Mutating a minibinder against an Alicyclobacillus PadR family regulator

The surface covered by the binder was a mostly helical face of a PadR family transcriptional regulator from Alicyclobacillus, where aromatic and aliphatic side chains lay among polar groups and short loops. The binder was a 65-residue minibinder with two helices. All structures and binding outcomes described here were predicted by computation, and none came from an experiment.

Target sequence: MNIESVILGFLMDEPMSGYDIKRKFDMSVSNFFEATFSGIYPALRKMESAGLITKEVVIQQGKPNKNVFAITEAGKEAFFAYLESPSRATVVHSDFLIRFFFGKHASKEQLQRWILDERNRIEENYRKLLETKESVYEHLTPFEALTLDYGIAHTAFSLEWLQLLARESGMEV

Starting binder: MDELIFELLLRAYERQHMMMKIAFLDLLGGDPERARRRVEEVREEVRELVREAARRLREVLRRRR

Structure prediction before any mutation:
């Protein structure tokens, strides 16, 4: 599964807590892959059980204990096997487009709401990506910077055409 | 009518992804001016697809009261 391979990639550089892993997802790959705590923690448990990562419980004074995960040699082998494997075709996970595929069943209000909701969501994502760039860009590797710039450009363009769709269809009167 | 709107939006989405891939490859090849030019050409194609989808959507919205 792709979530496990991404987690392994993050752990190639250093051990991380579950919070660190979630933050890394939000800062780097959220445009390509949505990860939630409800998806991350089961994946971590499965990966630990399979011997791909280890877990160390770190006792913190005045705070809850935290789990710090580290990649094993088996985990590194799995990550490199992923990199060696044939790349998969891009799969579009667009709830917005799926709704429009079934648009003959939608009311006027539903069609309008879907477009405005998607625009608002993309606006928020765009703002967050710009904040991320401002805070971390100078510390990114060249590949990380390029993928962040790709995400920002892709999000900006998506926002542009959603705004165009809303305006030209008569929604912003 | 509704099927055509979906097809136009899907084509716009696919062209956007193609544009980003092409620009990425041109930047890696050290030709940023070619990348910029290609991005703008595809951007304009996407705008026209979205405008057509919007025109059809406007008609659909008028009929759905």
């Amino acid at each position: 599964m792709n979530i496990e391979s991404v987690i392994l990639g993050f752990l190639m550089d250093e051990p991380m807590s579950g919070y660190d892993i979630k933050r890394k997802f939000d800062m780097s790959v959220s445009n390509f892959f949505e990860a939630t705590f409800s998806g991350i923690y089961p994946a971590l448990r499965k990966m630990e059980s399979a011997g791909l990562i280890t877990k160390e419980v770190v006792i913190q004074q005045g705070k809850p204990n935290k789990n710090v995960f580290a990649i094993t040699e088996a985990g590194k082998e799995a990550f490199f096997a992923y990199l060696e494997s044939p790349s998969r075709a891009t799969v579009v996970h667009s709830d917005f487009l799926i709704r429009f595929f079934f648009g003959k069943h939608a009311s006027k209000e539903q069609l309008q709401r879907w477009i405005l909701d998607e625009r608002n969501r993309i606006e928020e994502n765009y703002r967050k990506l710009l904040e991320t760039k401002e805070s971390v860009y100078e510390h990114l590797t060249p590949f990380e910077a390029l993928t962040l710039d790709y995400g920002i450009a892709h999000t900006a363009f998506s926002l542009e055409w959603l705004q165009l769709l809303a305006r030209e269809s008569g929604m912003e009167v | 009518m509704d099927e055509l709107i979906f097809e136009l939006l899907l084509r716009a989405y696919e062209r956007q992804h193609m544009m980003m891939k092409i620009a990425f490859l041109d930047l890696l090849g050290g030709d940023p001016e070619r990348a910029r030019r290609r991005v703008e050409e595809v951007r304009e194609e996407v705008r026209e697809l979205v405008r057509e989808a919007a025109r059809r959507l406007r008609e659909v919205l008028r009929r759905r009261r």

The binder's first helix ran from the target's L97, F100 and F101, past W161 and H154, to Y150 and L146. Its second helix followed the target from F157 to S169, and its tail reached the target's G103 to Q112. A script chose the mutations, and each candidate was built on and compared with the best design so far, called the parent.

Candidate 1 carried A12V, in the first helix, where alanine had made no lasting contact with the target. For A12V, predicted binding was higher. The valine rested against the target's W161. Nearby, the binder's Y13 left V92, met F96 and W161, and hydrogen bonded to S94, while the binder's L9 drew away from W161 and L165. The larger nonpolar side chain probably filled a space beside the tryptophan ring that alanine could not reach. This candidate became the parent.

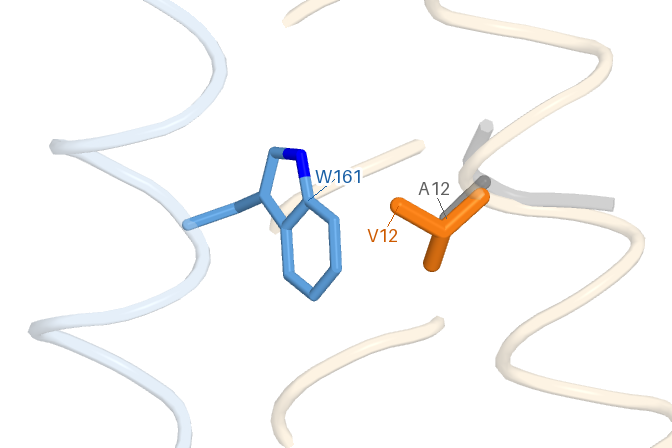
A12V beside the target's W161, with the old side chain in gray, the new one in orange and the target residue in blue. The close-ups each come from a single predicted structure, whose polar contacts are dashed; the text follows the consensus of the predictions, so the two can differ.

Candidate 2 carried M19G, removing a first-helix side chain that had lain against the target's F157. In this variant, the binder's modelled hold on the target was much stronger. Glycine made no steady contact itself, but V39 and V42 of the binder's second helix now reached F157. Glycine usually costs a helix some stability, so the gain suggested that methionine had crowded the phenylalanine and hindered a closer fit. M19G was carried forward.

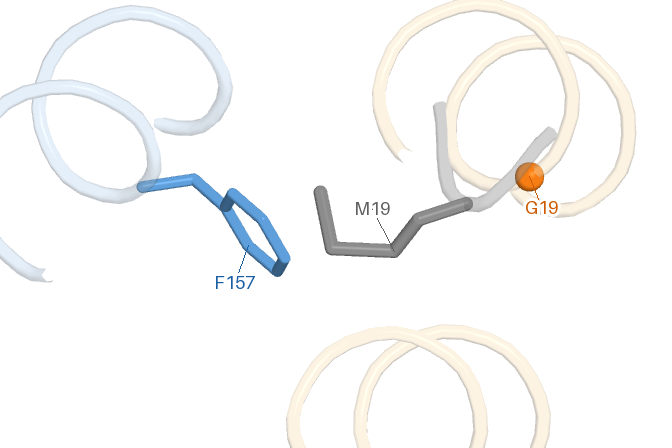
M19G and the target's F157.

Candidate 3 combined D2S and F24Y. D2, in the binder's opening loop, had touched the target's K104 and hydrogen bonded to its backbone, while F24, in the first helix, had lain on L146 and Y150. The pair had little consequence for predicted complex formation. Serine kept the backbone bond and also touched G103, and tyrosine kept the ring contacts while adding a hydrogen bond to the target's T147. Elsewhere, the binder's K21 bonded to T90 and its L57 reached I115. The new hydrogen bonds may only have repaid the cost of taking polar groups out of water. The parent was retained.

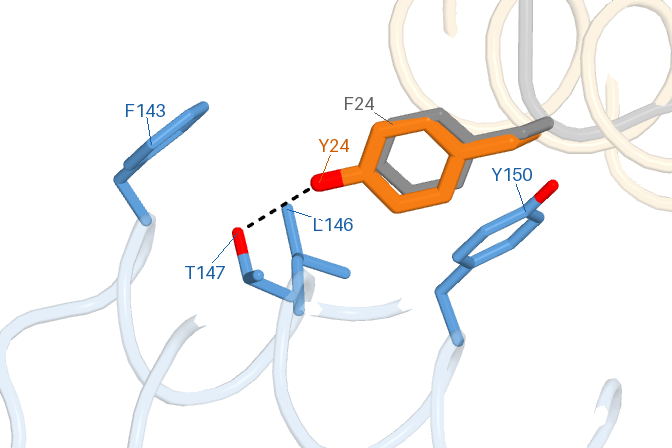
F24Y among the target's F143, L146, T147 and Y150.

Candidate 4 carried L57M, at a second-helix position that had touched the target's S169. With methionine in place, the binder was predicted to bind about as before. The longer side chain kept S169 and extended to the target's F100, L111, I115 and M171, although the binder's A54 lost touch with S169. Holding a flexible methionine still may have offset the extra packing. The mutation was not kept.

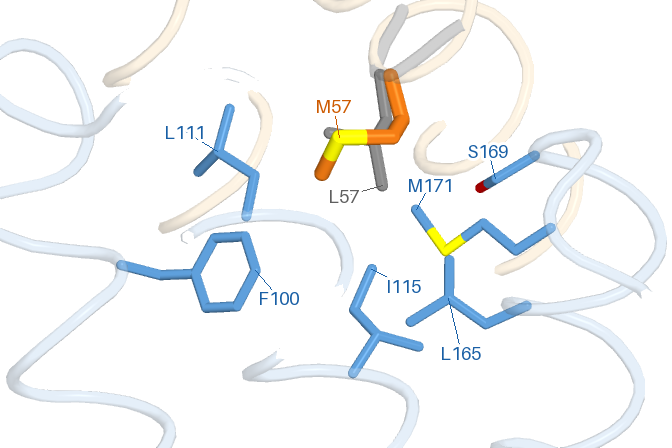
L57M with the target's F100, L111, I115, L165, S169 and M171.

Candidate 5 paired V50A with R58E, both in the second helix. V50 had nestled among the target's W161, L164 and L165, and R58 had leaned on S169. Together the mutations severely compromised predicted affinity. Alanine only grazed the valine's former partners, whereas glutamate still met S169. The binder's Q16 lost a hydrogen bond to H154 and its V46 left F157. New contacts, from its R51 to L164 and E168 and from its A54 to L165, did not compensate. A hollow at position 50 was one plausible cause and a negative charge near the target's E168 another, but the two could not be separated. Both mutations were dropped.

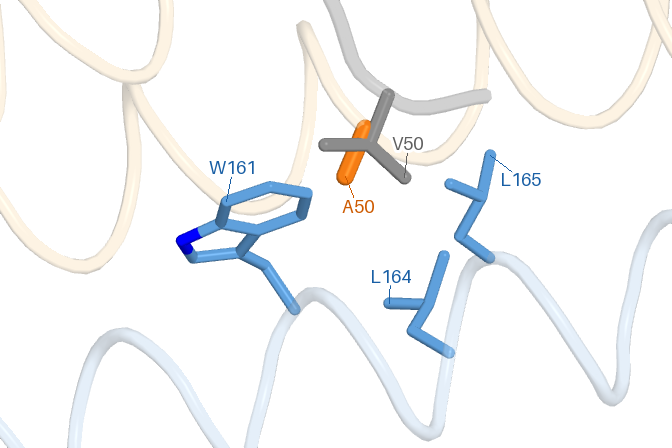
V50A facing the target's W161, L164 and L165.

Candidate 6 carried L61A, late in the second helix, where leucine had contacted the target's K108, L111 and Q112. When it was introduced, computed binding stayed about the same. Alanine retained only K108, and the binder's R64 slipped off L111. The full reach of leucine was apparently dispensable when a small, helix-favoring residue took its place. The parent stayed as it was.

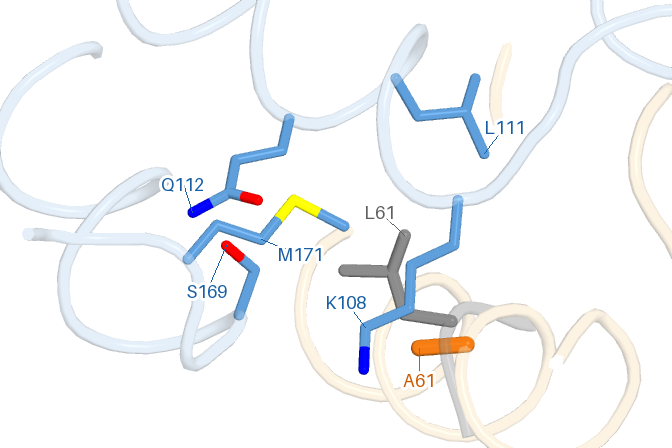
L61A near the target's K108, L111, Q112, S169 and M171.

Candidate 7 carried M20Q. This first-helix methionine had stretched across the target's Y150, A153, H154 and F157. For M20Q, predicted binding was lower. Glutamine still touched Y150 and hydrogen bonded to H154, but it gave up A153 and F157. The binder's Q16 also lost a bond to H154, and its V39 left F157. An amide was probably a poor substitute for a nonpolar chain in this largely aromatic patch, and it may have competed with Q16 for the histidine. Methionine was retained.

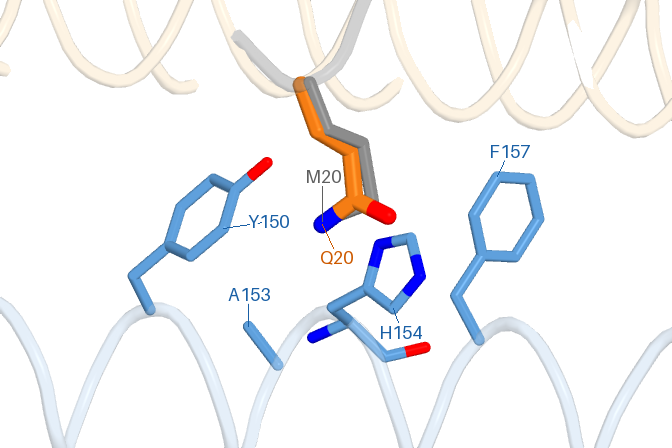
M20Q against the target's Y150, A153, H154 and F157.

Candidate 8 combined R58L and L61N in the second helix. R58 had touched the target's S169, and L61 had touched K108, L111 and Q112. In this variant, the modelled hold on the target was far weaker. Neither new residue kept a stable contact, and the binder's R64 lost L111. Since alanine had been tolerated at position 61, lost leucine packing alone seemed an unlikely explanation. Asparagine's poor fit to helices or the removal of arginine could have loosened this end of the binder, but neither mutation was tested alone. The candidate was set aside.

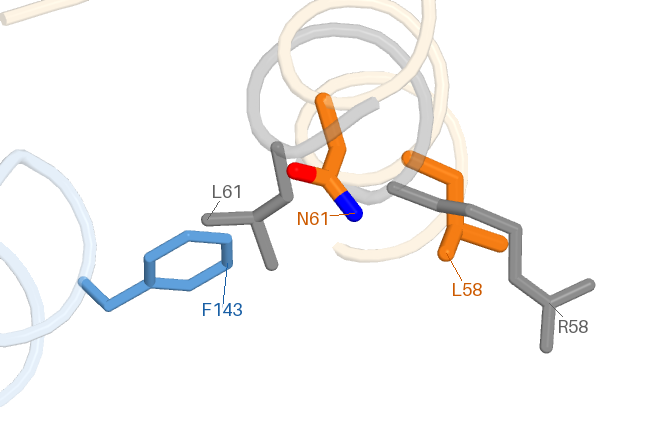
L61N and R58L, with the old binder laid onto the new pose and the target's F143 drawn.

Candidate 9 carried V50I, enlarging by one carbon the valine seated among the target's W161, L164 and L165. The mutation sharply compromised predicted affinity. The binder could not be placed reliably on the target, so there were no new contacts to interpret. The likeliest inference was that the site fitted valine closely and had no room for more, even of the same chemistry. Valine stayed.

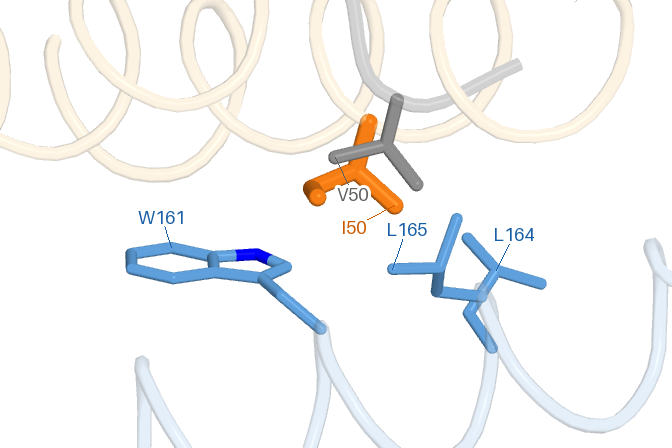
V50I with the target's W161, L164 and L165.

Candidate 10 carried R64I, in the binder's tail. Arginine had hydrogen bonded to the backbone of the target's G103 and A106 and lain along K104, S107, K108 and L111. Once isoleucine replaced it, the binder was predicted to bind more loosely. Only the contact with K108 survived. Arginine can donate hydrogen bonds to exposed backbone carbonyls from the end of a long chain, and isoleucine's side chain cannot, so the tail had probably lost a tether. The mutation was discarded.

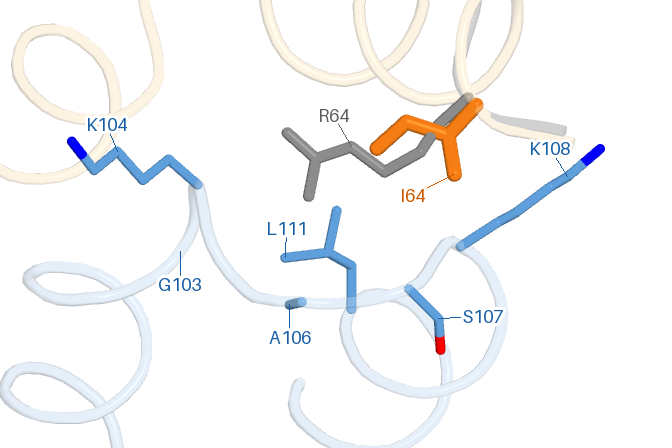
R64I beside the target's G103, K104, A106, S107, K108 and L111.

Candidate 11 carried A54K, where a second-helix alanine had sat against the target's E168 and S169. The mutation greatly reduced computed affinity. No trustworthy arrangement of the complex emerged, so contacts could not explain the result. Although lysine might in principle have paired with E168, the helices probably approached too closely here to admit a long, charged side chain. Alanine was kept.

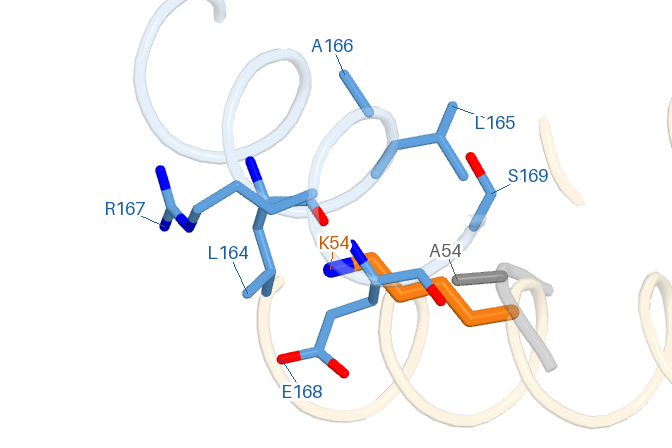
A54K laid onto the earlier design's pose, alongside the target's L164 through S169.

Candidate 12 carried H17N, at a first-helix histidine that had only brushed the target's V92, Y150 and H154. With asparagine introduced, expected binding remained about level. The new side chain hydrogen bonded to H154, but at this lightly engaged position the bond was perhaps worth little more than one to water. The parent was unchanged.

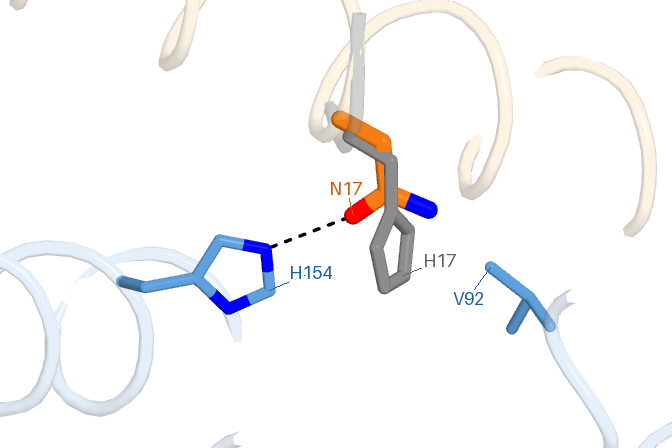
H17N with the target's V92 and H154.

Candidate 13 combined L27M in the first helix with R43K in the second. L27 had skimmed the target's L146, while R43 had lain against F157 and E160 and formed a salt bridge with the latter. The predicted consequence for complex formation was a gain. Methionine likewise only skimmed L146, and lysine kept F157 but lost the salt bridge. Elsewhere, the binder's F24, L28 and A54 gained contacts with T147, F143 and L165, respectively, while its Q16 lost a bond to H154 and its V39 and V42 left F157. A small resettling of the binder may have helped, though the contacts gave no clear explanation and neither mutation could be credited alone. Both passed into the new parent.

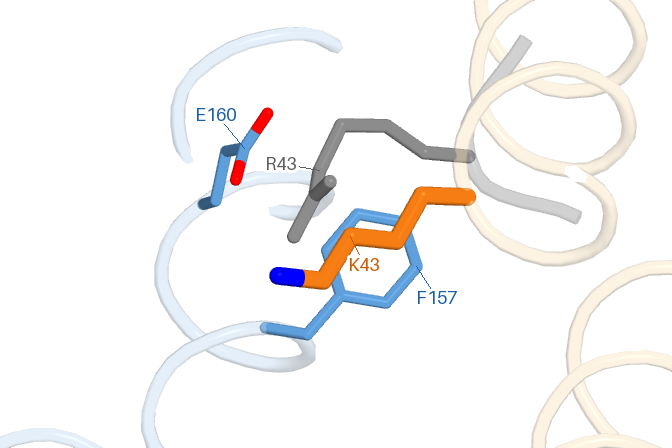
R43K next to the target's F157 and E160.

Candidate 14 carried Q16E. This first-helix glutamine had touched the target's H154 and F157 and hydrogen bonded to S158, W161 and the backbone of H154. For Q16E, computed binding was lower. Glutamate nevertheless bonded to H154, S158 and W161, with its backbone contact now at S158, and the binder's H17 came against H154. Burying a negative charge probably cost more than these bonds returned, and a charged carboxylate cannot donate a hydrogen bond as the amide can. Glutamine was retained.

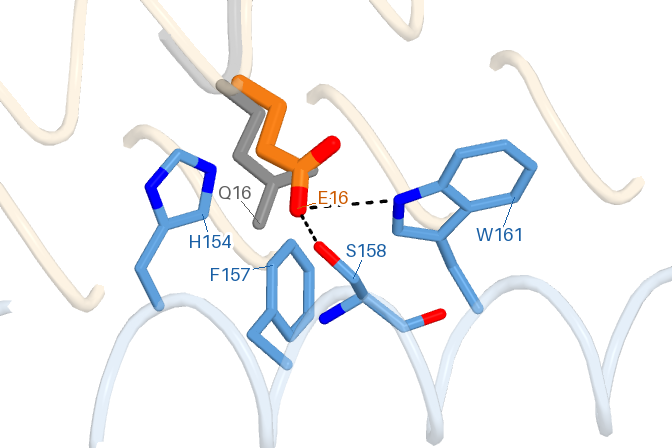
Q16E among the target's H154, F157, S158 and W161.

Candidate 15 combined Q16E with R64K. Q16 had the contacts just described, and R64 had bonded to the backbone of the target's G103 and A106 while touching K108 and L111. In this variant, the predicted hold on the target was much weaker. Glutamate behaved as before, and lysine kept A106, K108 and L111 but lost the bond to G103. The loss exceeded that of Q16E alone, suggesting that lysine added a penalty, perhaps because its amine could not span the backbone sites as arginine's broad guanidinium had. Neither mutation was kept.

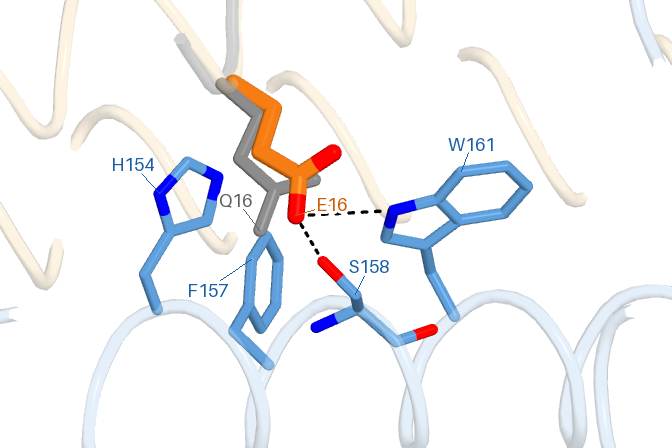
Q16E in the double mutant, with the target's H154, F157, S158 and W161.

Candidate 16 carried F24E, replacing a first-helix ring that had covered the target's L146, T147 and Y150. With glutamate in place, the binder was expected to bind more loosely. The new residue hydrogen bonded to T147 and still touched Y150 but lost L146, which the binder's L28 picked up. The binder's H17 also reached the target's F32. Tyrosine had earlier bonded to T147 without a penalty, so the loss probably came from trading an aromatic ring for a charge on a mostly nonpolar surface. Phenylalanine stayed.

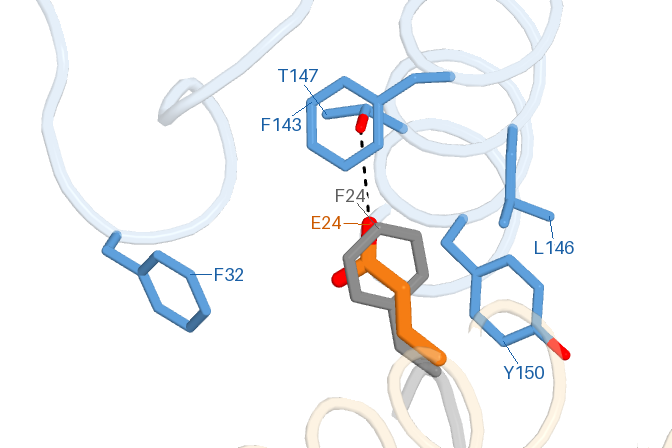
F24E with the target's F32, F143, L146, T147 and Y150.

Candidate 17 carried L28V, late in the first helix, where leucine had touched the target's F143. The mutation left predicted affinity about the same. Valine made only glancing contact with F143 and L146, suggesting that packing at this edge of the interface contributed little. The parent was kept.

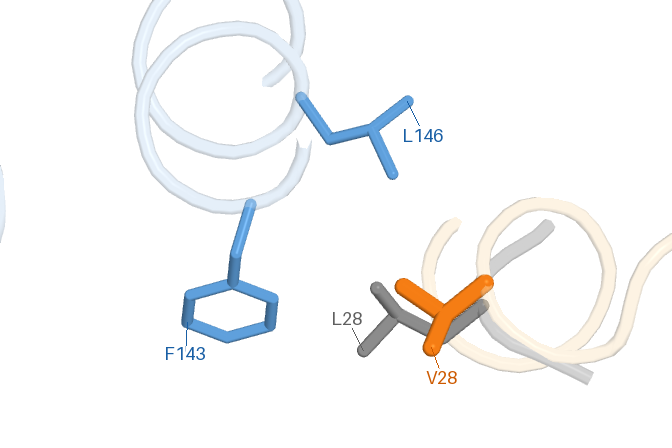
L28V near the target's F143 and L146.

Candidate 18 carried L61G, removing the second-helix side chain that had met the target's K108, L111 and Q112. When glycine was introduced, modelled binding weakened. Position 61 no longer held any steady contact, and the binder's R64 lost its bond to G103, its A54 left L165 and its F24 left T147. The binder's L9, Y13 and Q16 gained contacts with F96, V92 and H154, respectively, without making up the difference. Because alanine had been tolerated here, glycine had probably frayed the helix end that positioned the tail. The mutation was not carried forward.

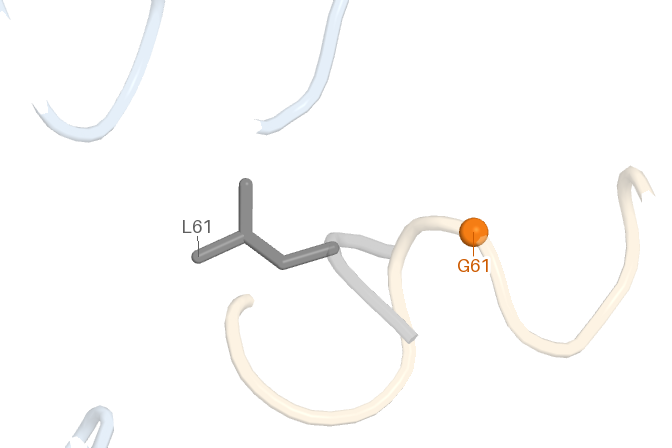
L61G, with the old binder laid onto the new pose and no target residue near enough to be drawn.

The best design overall was candidate 13, which carried A12V, M19G, L27M and R43K. Its predicted binding was far better than that of the starting design, and its interface was modelled with confidence.

Final binder: MDELIFELLLRVYERQHMGMKIAFLDMLGGDPERARRRVEEVKEEVRELVREAARRLREVLRRRR

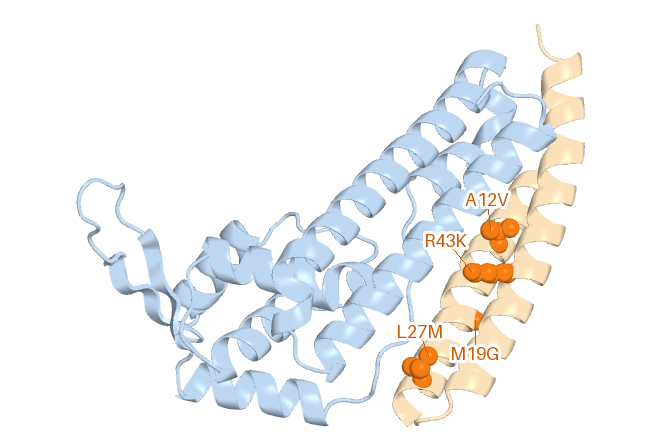
The whole final complex, with the target in pale blue, the binder in pale orange and the side chains that differ from the start as orange spheres.

Taken together, the predictions favored a close, mostly nonpolar fit along the target helix bearing Y150, H154, F157 and W161. On the binder, that meant valine at 12 against the tryptophan, glycine at 19 to leave room for the phenylalanine, methionine at 20 and an aromatic ring at 24. Valine at 50 and alanine at 54 appeared to leave no room for enlargement. The binder's I5, F6, L9 and Y13 covered the target's patch around L97 and F100, and its R47 paired with E160, though none of these was varied. Methionine at 27 and lysine at 43 were favored as a pair.

Among the binder's polar residues, the predictions favored neutral glutamine at 16 and arginine at 64, both able to donate hydrogen bonds to the target's backbone, supported by a helix-forming residue such as leucine or alanine at 61. They disfavored negative charge at 16 or 24, an amide at 20 and glycine at 61. Arginine at 58 seemed safest left alone, although it was changed only alongside other mutations. Added contacts at 17, 24 or 57 brought no clear predicted benefit, and the largest single gain came from taking a side chain away.